# Interface mutations in a minibinder against UPF0102 protein CLV62_102138

The target is the UPF0102 protein CLV62_102138 from Bacteroidota.

Target sequence: MAEHNDLGKRGEDLAEDYLRKNGYRIMERNWGCEKYEIDIIASNSEFIVFVEVKTRTSDHWGNPEEAVSKTKIKRIVQAADFYLKEYDIETPARFDVIAIVINKKTQEIDHIEDAFWSPVN

Starting binder sequence: DELIERFEALASRMETLANQPNLSPEQREKLKQMLELFREFAADAKEGGDEEENERVVRFFKRQFKEFLKEIKQ

Predicted structure:
């Protein structure tokens, strides 16, 4: 496995742990469909959840660049559709973002449920 | 093009429902956000692109709209 962003891997591990502690079952990590990749696929009693994990070392946040881009959303949607059909899943689907700040001083996790429908502001 | 017609039909259904007076403010906001994003993808589809990729998009949004309809109980 190619070594890539250490911070990203740490963020994904934290997101998985957070989801398990909050009642989710982890179905997939870094699941690929062609050139598209979903960071985490999880489920609970109501939803199958497609999760994008965003990780930073700075608490510099709250600007548009941290939103999931339209292009990324489109890729996730296509991958999610493939997964749902491949495994014949009828459970309602949800898209979530887990935003994580990790540095020597803090570890903050923000779980944004149903993030596909970004506010129009 | 059949695929483009499917995008437009679904967008029209979402818009019609979004204009109904019986939705709660929260339901209306969610549907409008869903429609806004879907219209962006519909515009992309009209400009071309991979037919299979566009098929996945319209199918996913149809699934999400169907689930929304269940939530509003009618």

All structures and effects on binding described here are computed predictions, not measurements.

## 1. E53Y

The mutation E53Y, in helix 3 of the binder, gives a large predicted loss of binding. In the parent sequence, Glu53 rests against the target's Gln78, whereas the variant cannot be placed reliably on the target. A bulky, neutral ring may be a poor substitute for a flexible acid at this polar site.

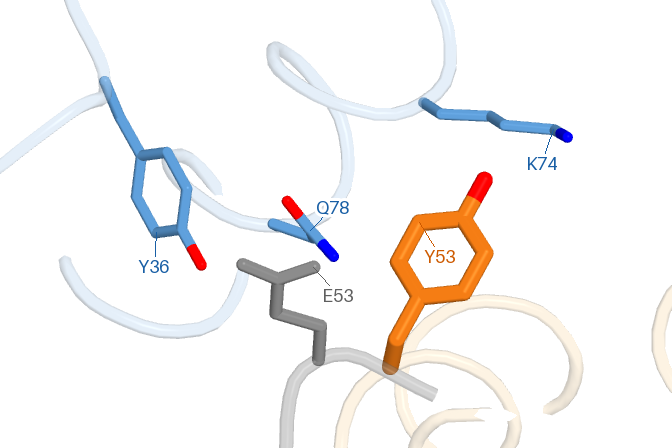
The E53Y site, with the old side chain in gray, the new one in orange and target residues Tyr36, Lys74 and Gln78 in blue. Each close-up shows one of several predicted models, with close polar atoms joined by dashes; the text goes by what most predictions agree on, which may be fewer bonds.

## 2. F41D/D44I

Computed binding goes down sharply with F41D/D44I in helix 2. The binder's Phe41 originally lies against target residues Lys70, Ile73 and Lys74, and its Asp44 forms a salt bridge with that same Lys74. The variant, which has no dependable bound arrangement, removes both the ring and the charge partner, and either could be responsible.

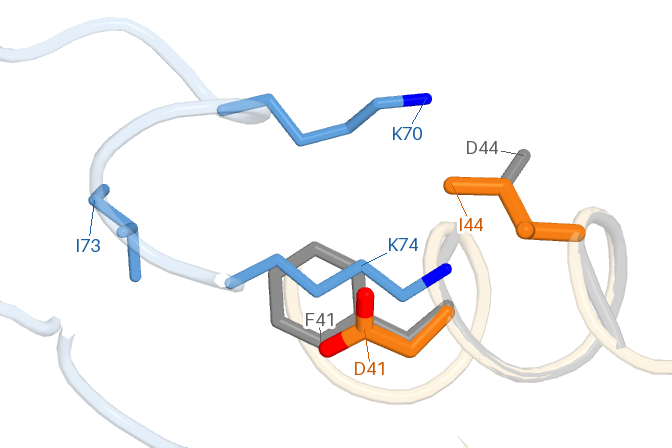
F41D/D44I laid onto the parent pose, beside target residues Lys70, Ile73 and Lys74.

## 3. R63Y

R63Y, in helix 3, is predicted to diminish binding greatly. The binder's Arg63 runs alongside the target's Leu84 and hydrogen-bonds to the backbone of target loop residues Ile89 and Thr91. No convincing complex emerges with tyrosine, whose rigid ring and lone hydroxyl probably cannot reproduce the way arginine engages this loop.

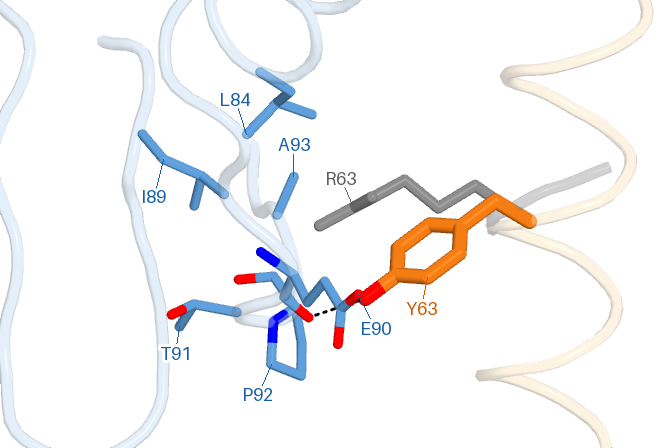
R63Y with the target's Leu84 and its segment from Ile89 to Ala93.

## 4. F41D/F60N

Combining F41D/F60N produces a large predicted loss. The binder's Phe60, in helix 3, normally occupies a hydrophobic patch of target residues Val77, Ala80, Leu84, Ala93 and Phe116, while its Phe41 covers the target's Ile73. Making both polar leaves the binding mode unresolved, plausibly through lost nonpolar contact, although the two effects cannot be separated.

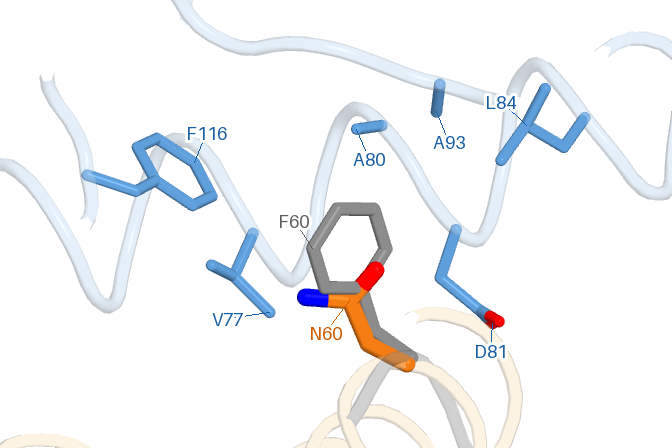
F60N laid onto the parent pose, among target residues including Val77, Leu84 and Phe116.

## 5. R56V

Predicted binding is essentially unchanged by R56V in helix 3. The binder's Arg56 forms a salt bridge with the target's Glu34 and touches its Gln78 and Asp81. Valine gives up the bridge, keeps the other contacts and reaches the target's Val77. Among other shifts, the target's Lys74 switches partner from binder Asp44 to Glu53. The arginine appears dispensable, but the mutation is not retained.

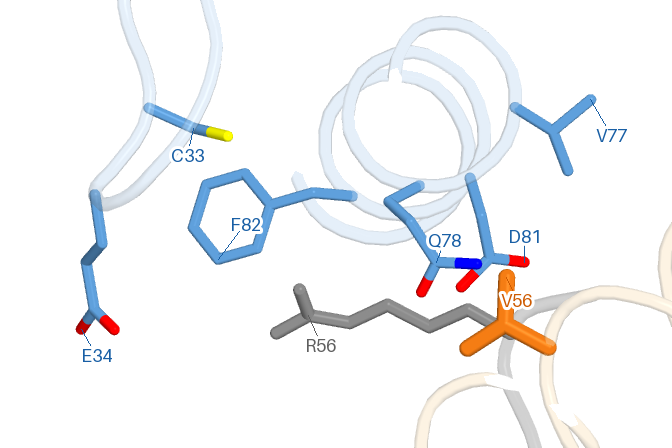
R56V near target residues including Glu34, Val77, Gln78 and Asp81.

## 6. L37V/R63H

With L37V/R63H, computed binding falls steeply. The binder's Leu37, in helix 2, contacts the target's Ile73 and Trp117, while its Arg63 holds the target loop backbone. Both replacements are shorter and may fail to reach these partners, but the variant's placement is too uncertain to show which matters more.

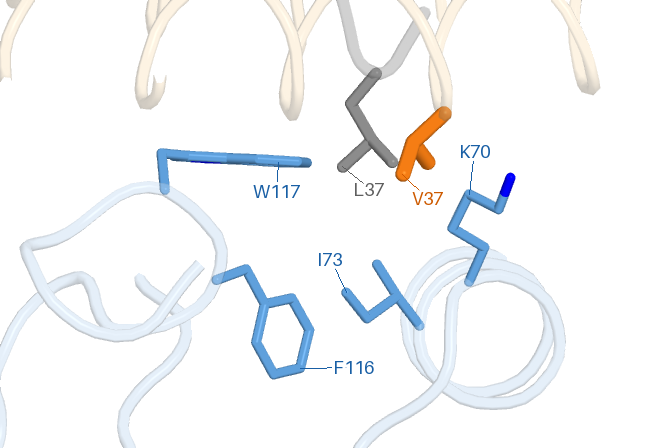
L37V with target residues Lys70, Ile73, Phe116 and Trp117.

## 7. F41N

F41N alone brings a large predicted loss. No well-defined complex remains once asparagine replaces the binder's Phe41. This isolates the position's importance, and suggests that the target's Ile73 and the hydrocarbon stems of its Lys70 and Lys74 need a broad, nonpolar partner despite the charged lysine tips.

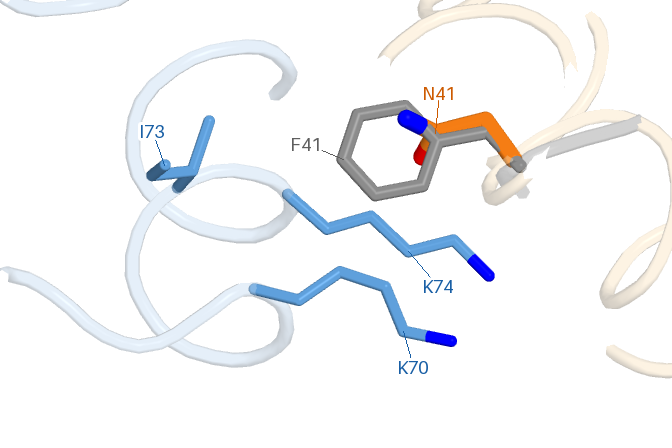
F41N laid onto the parent pose, facing target residues Lys70, Ile73 and Lys74.

## 8. R59K

In helix 3, R59K is predicted to diminish binding severely. The binder's Arg59 forms a salt bridge with the target's Asp81 but also lies against the target's like-charged Lys85. The lysine variant has no reliable docking arrangement. Its more concentrated charge may worsen the repulsion, though the contacts do not explain so large an effect.

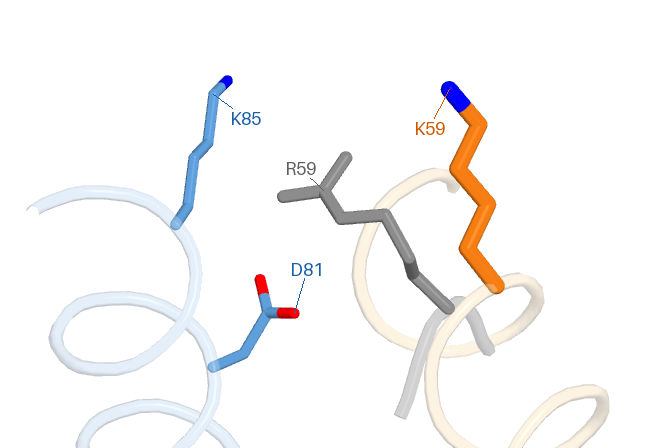
R59K beside target residues Asp81 and Lys85.

## 9. R59E

The charge reversal R59E also gives a large predicted loss. Glutamate could in principle pair with the target's Lys85, but it would turn the attraction to the target's Asp81 into repulsion. The complex is again poorly defined, perhaps because either charge meets an unfavorable neighbor here.

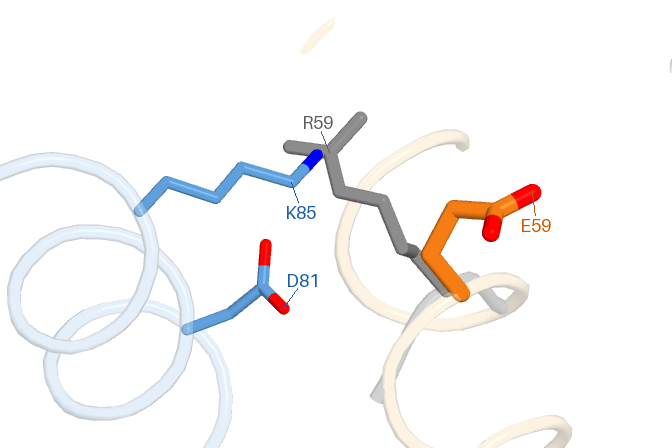
R59E beside target residues Asp81 and Lys85.

## 10. R59S

R59S is predicted to boost binding, and this variant becomes the parent sequence. The binder's Ser59 gives up the salt bridge and instead hydrogen-bonds to the target's Asp81 and Lys85. A short, neutral, polar side chain seems to suit this site because it can sit beside opposite charges without repelling either.

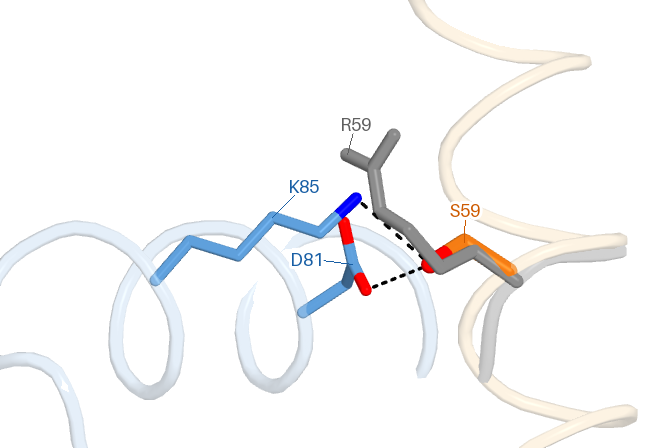
R59S beside target residues Asp81 and Lys85.

## 11. R56H/F60L

Adding R56H/F60L yields a predicted gain, and both mutations join R59S in the parent sequence. Beforehand, the binder's Arg56 contacts target residues Tyr36, Gln78, Asp81 and Phe82. Histidine leaves Tyr36 and exchanges a salt bridge to Asp81 for a hydrogen bond. The binder's Leu60 keeps phenylalanine's contacts with target residues Val77, Asp81 and Phe95, but not those with Ala80, Leu84 and Ala93.

Elsewhere, binder Leu37 gains contact with target Ile73, and binder Asp50 forms a salt bridge with target Lys35. The smaller side chains may let the helices settle more favorably, but neither mutation can be credited alone.

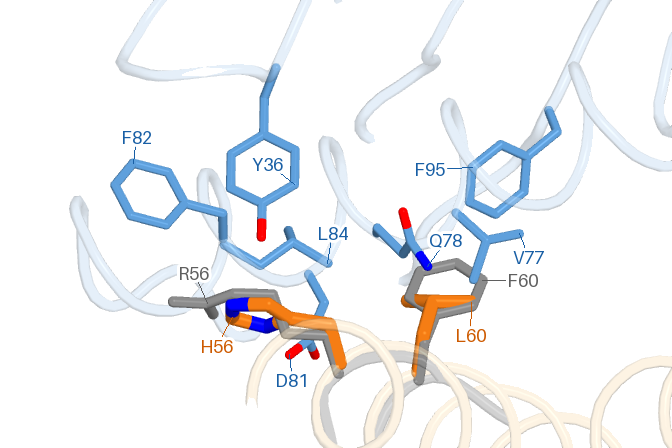
R56H/F60L among target residues including Tyr36, Val77, Asp81, Phe82 and Phe95.

## 12. E40K

E40K, in helix 2, leaves computed binding about level and is not carried forward. The binder's Glu40 forms a salt bridge with the target's Lys70, whereas Lys40 simply rests against that residue. Tolerance of a full charge reversal suggests that this bridge contributes little.

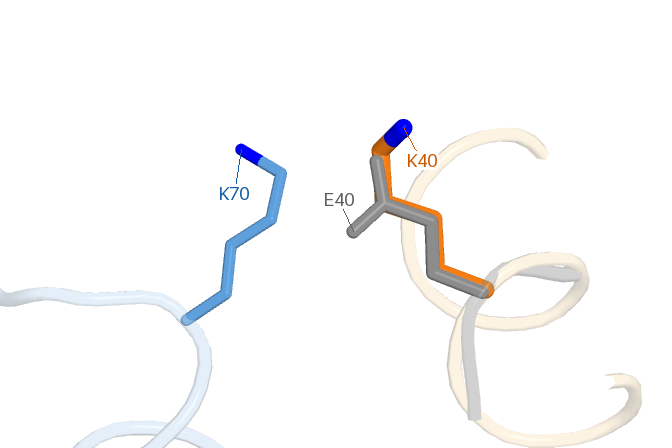
E40K next to the target's Lys70.

## 13. E53D/H56Y

A large predicted loss follows E53D/H56Y. In the parent sequence, Glu53 pairs with the target's Lys35 and has a backbone hydrogen bond to the target's Gln78, while binder His56 hydrogen-bonds to target Asp81. The variant lacks a trustworthy bound structure. Aspartate may be too short, tyrosine too bulky, or both.

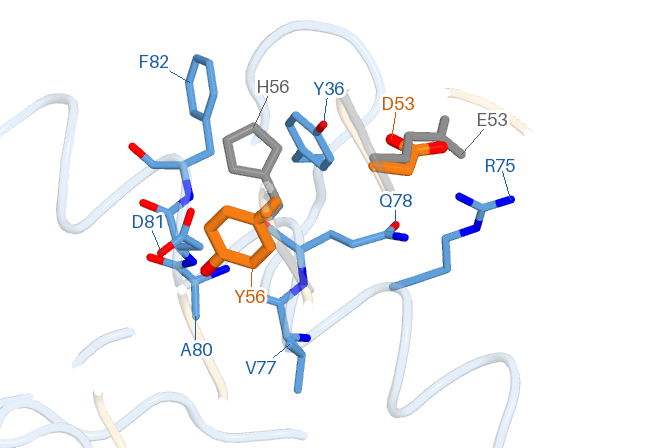
E53D/H56Y laid onto the parent pose, near target residues including Tyr36, Gln78, Asp81 and Phe82.

## 14. S59N

S59N makes no appreciable difference to predicted binding, so serine stays. The binder's Asn59 only grazes the target's Asp81 and Lys85, without serine's hydrogen bonds. The advantage of serine may therefore owe more to removing a long, charged side chain than to those bonds.

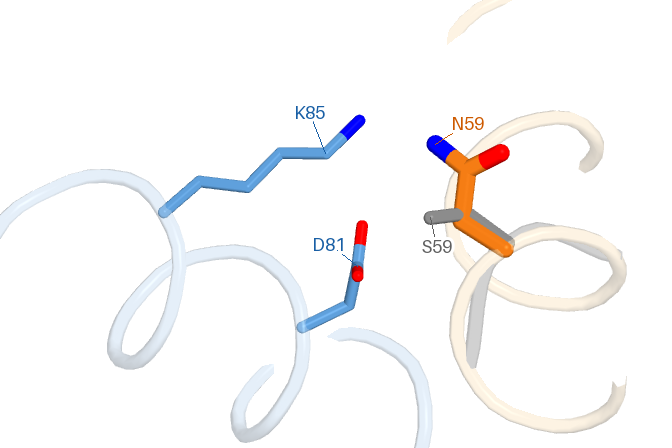
S59N beside target residues Asp81 and Lys85.

## 15. E29D/F61Y

Computed binding holds steady with E29D/F61Y, and the parent sequence is kept. In binder helix 2, Asp29 loses the contact that glutamate makes with the target's Pro119. In helix 3, Tyr61 preserves phenylalanine's contacts with the target's Val77 and Trp117 and adds a hydrogen bond to the latter. Both effects may be small, or they may cancel.

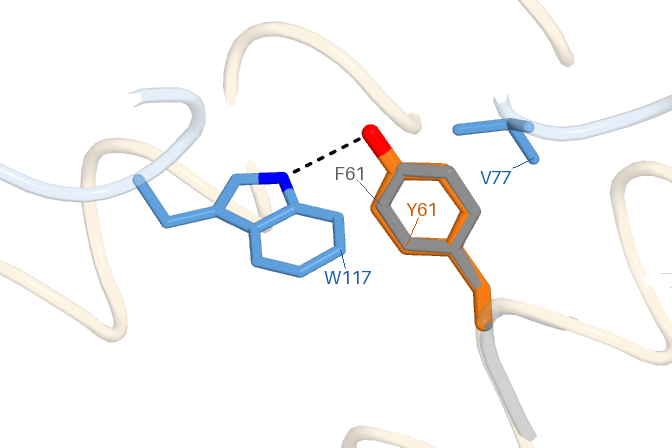
F61Y with target residues Val77 and Trp117.

## 16. M34I/F61N

M34I/F61N is predicted to diminish binding substantially. Both new binder residues still touch the target's Trp117, but Asn61 no longer reaches the target's Val77. Along binder helix 2, Gln33 and Leu37 lose contact with target Trp117, and Phe41 with target Ile73. The hydrophobic cluster appears to loosen, whether from the missing ring, the branched isoleucine or both, and a new hydrogen bond between binder Asn54 and target Lys74 does not compensate.

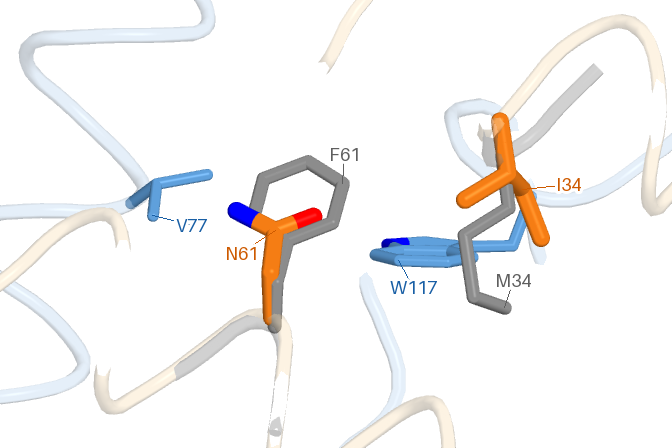
M34I/F61N with target residues Val77 and Trp117.

## 17. F41Y/Q64K

For F41Y/Q64K, computed binding goes down sharply. The binder's Tyr41 retains contact with the target's Lys74 but loses its Lys70 and Ile73. Binder Lys64, like the glutamine it replaces in helix 3, hydrogen-bonds to the target's Ala93 backbone and touches its Trp117. The contacts suggest that the added hydroxyl displaces the ring, although a cost from the new charge cannot be excluded.

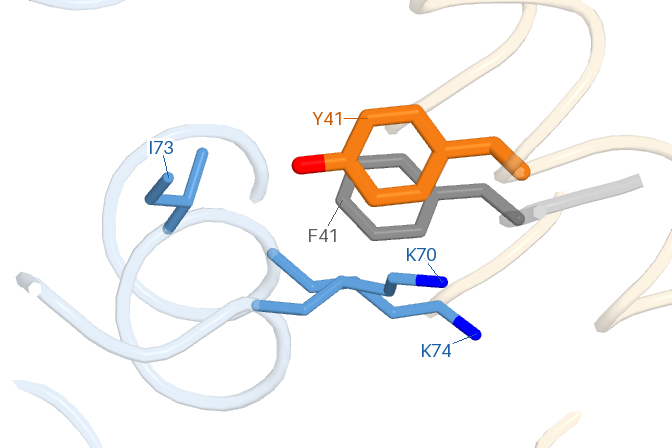
F41Y facing target residues Lys70, Ile73 and Lys74.

## The final design and what the predictions favor

The best design carries R56H/R59S/F60L and shows a large predicted gain over the starting binder.

Final binder sequence: DELIERFEALASRMETLANQPNLSPEQREKLKQMLELFREFAADAKEGGDEEENEHVVSLFKRQFKEFLKEIKQ

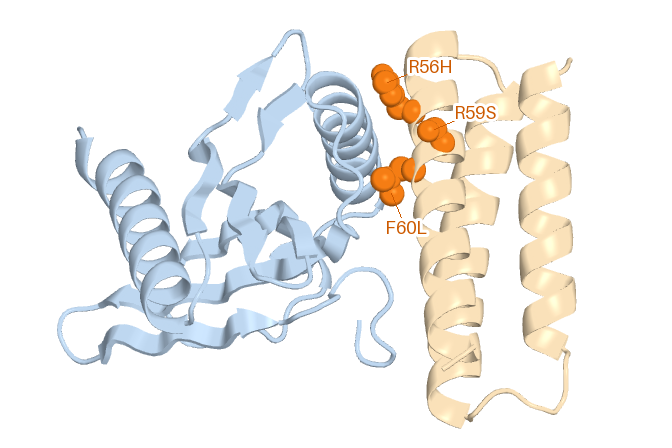
The final complex, with the target in pale blue, the binder in pale orange and the R56H/R59S/F60L side chains as orange spheres.

The predictions favor a hydrophobic face across binder helices 2 and 3, where Met34, Leu37, Phe41, Leu60 and Phe61 cover the target's Ile73, Val77, Phe95 and Trp117. Binder position 41 is best left as phenylalanine, since every variant altering it fares much worse. Position 60 accepts leucine alongside His56, and position 61 appears to suit an aromatic ring. Small polar residues on this face are best avoided.

Around it, the predictions favor keeping the binder's Arg63 and Gln64, which engage the target backbone, and its Glu53, near target Lys35 and Gln78. Binder position 56 accommodates histidine or valine in the backgrounds tried, and position 40 tolerates either charge. At binder position 59, facing the target's Asp81 and Lys85, modelled binding is best with a small, neutral, polar residue such as serine or asparagine, and long side chains of either charge are disfavored.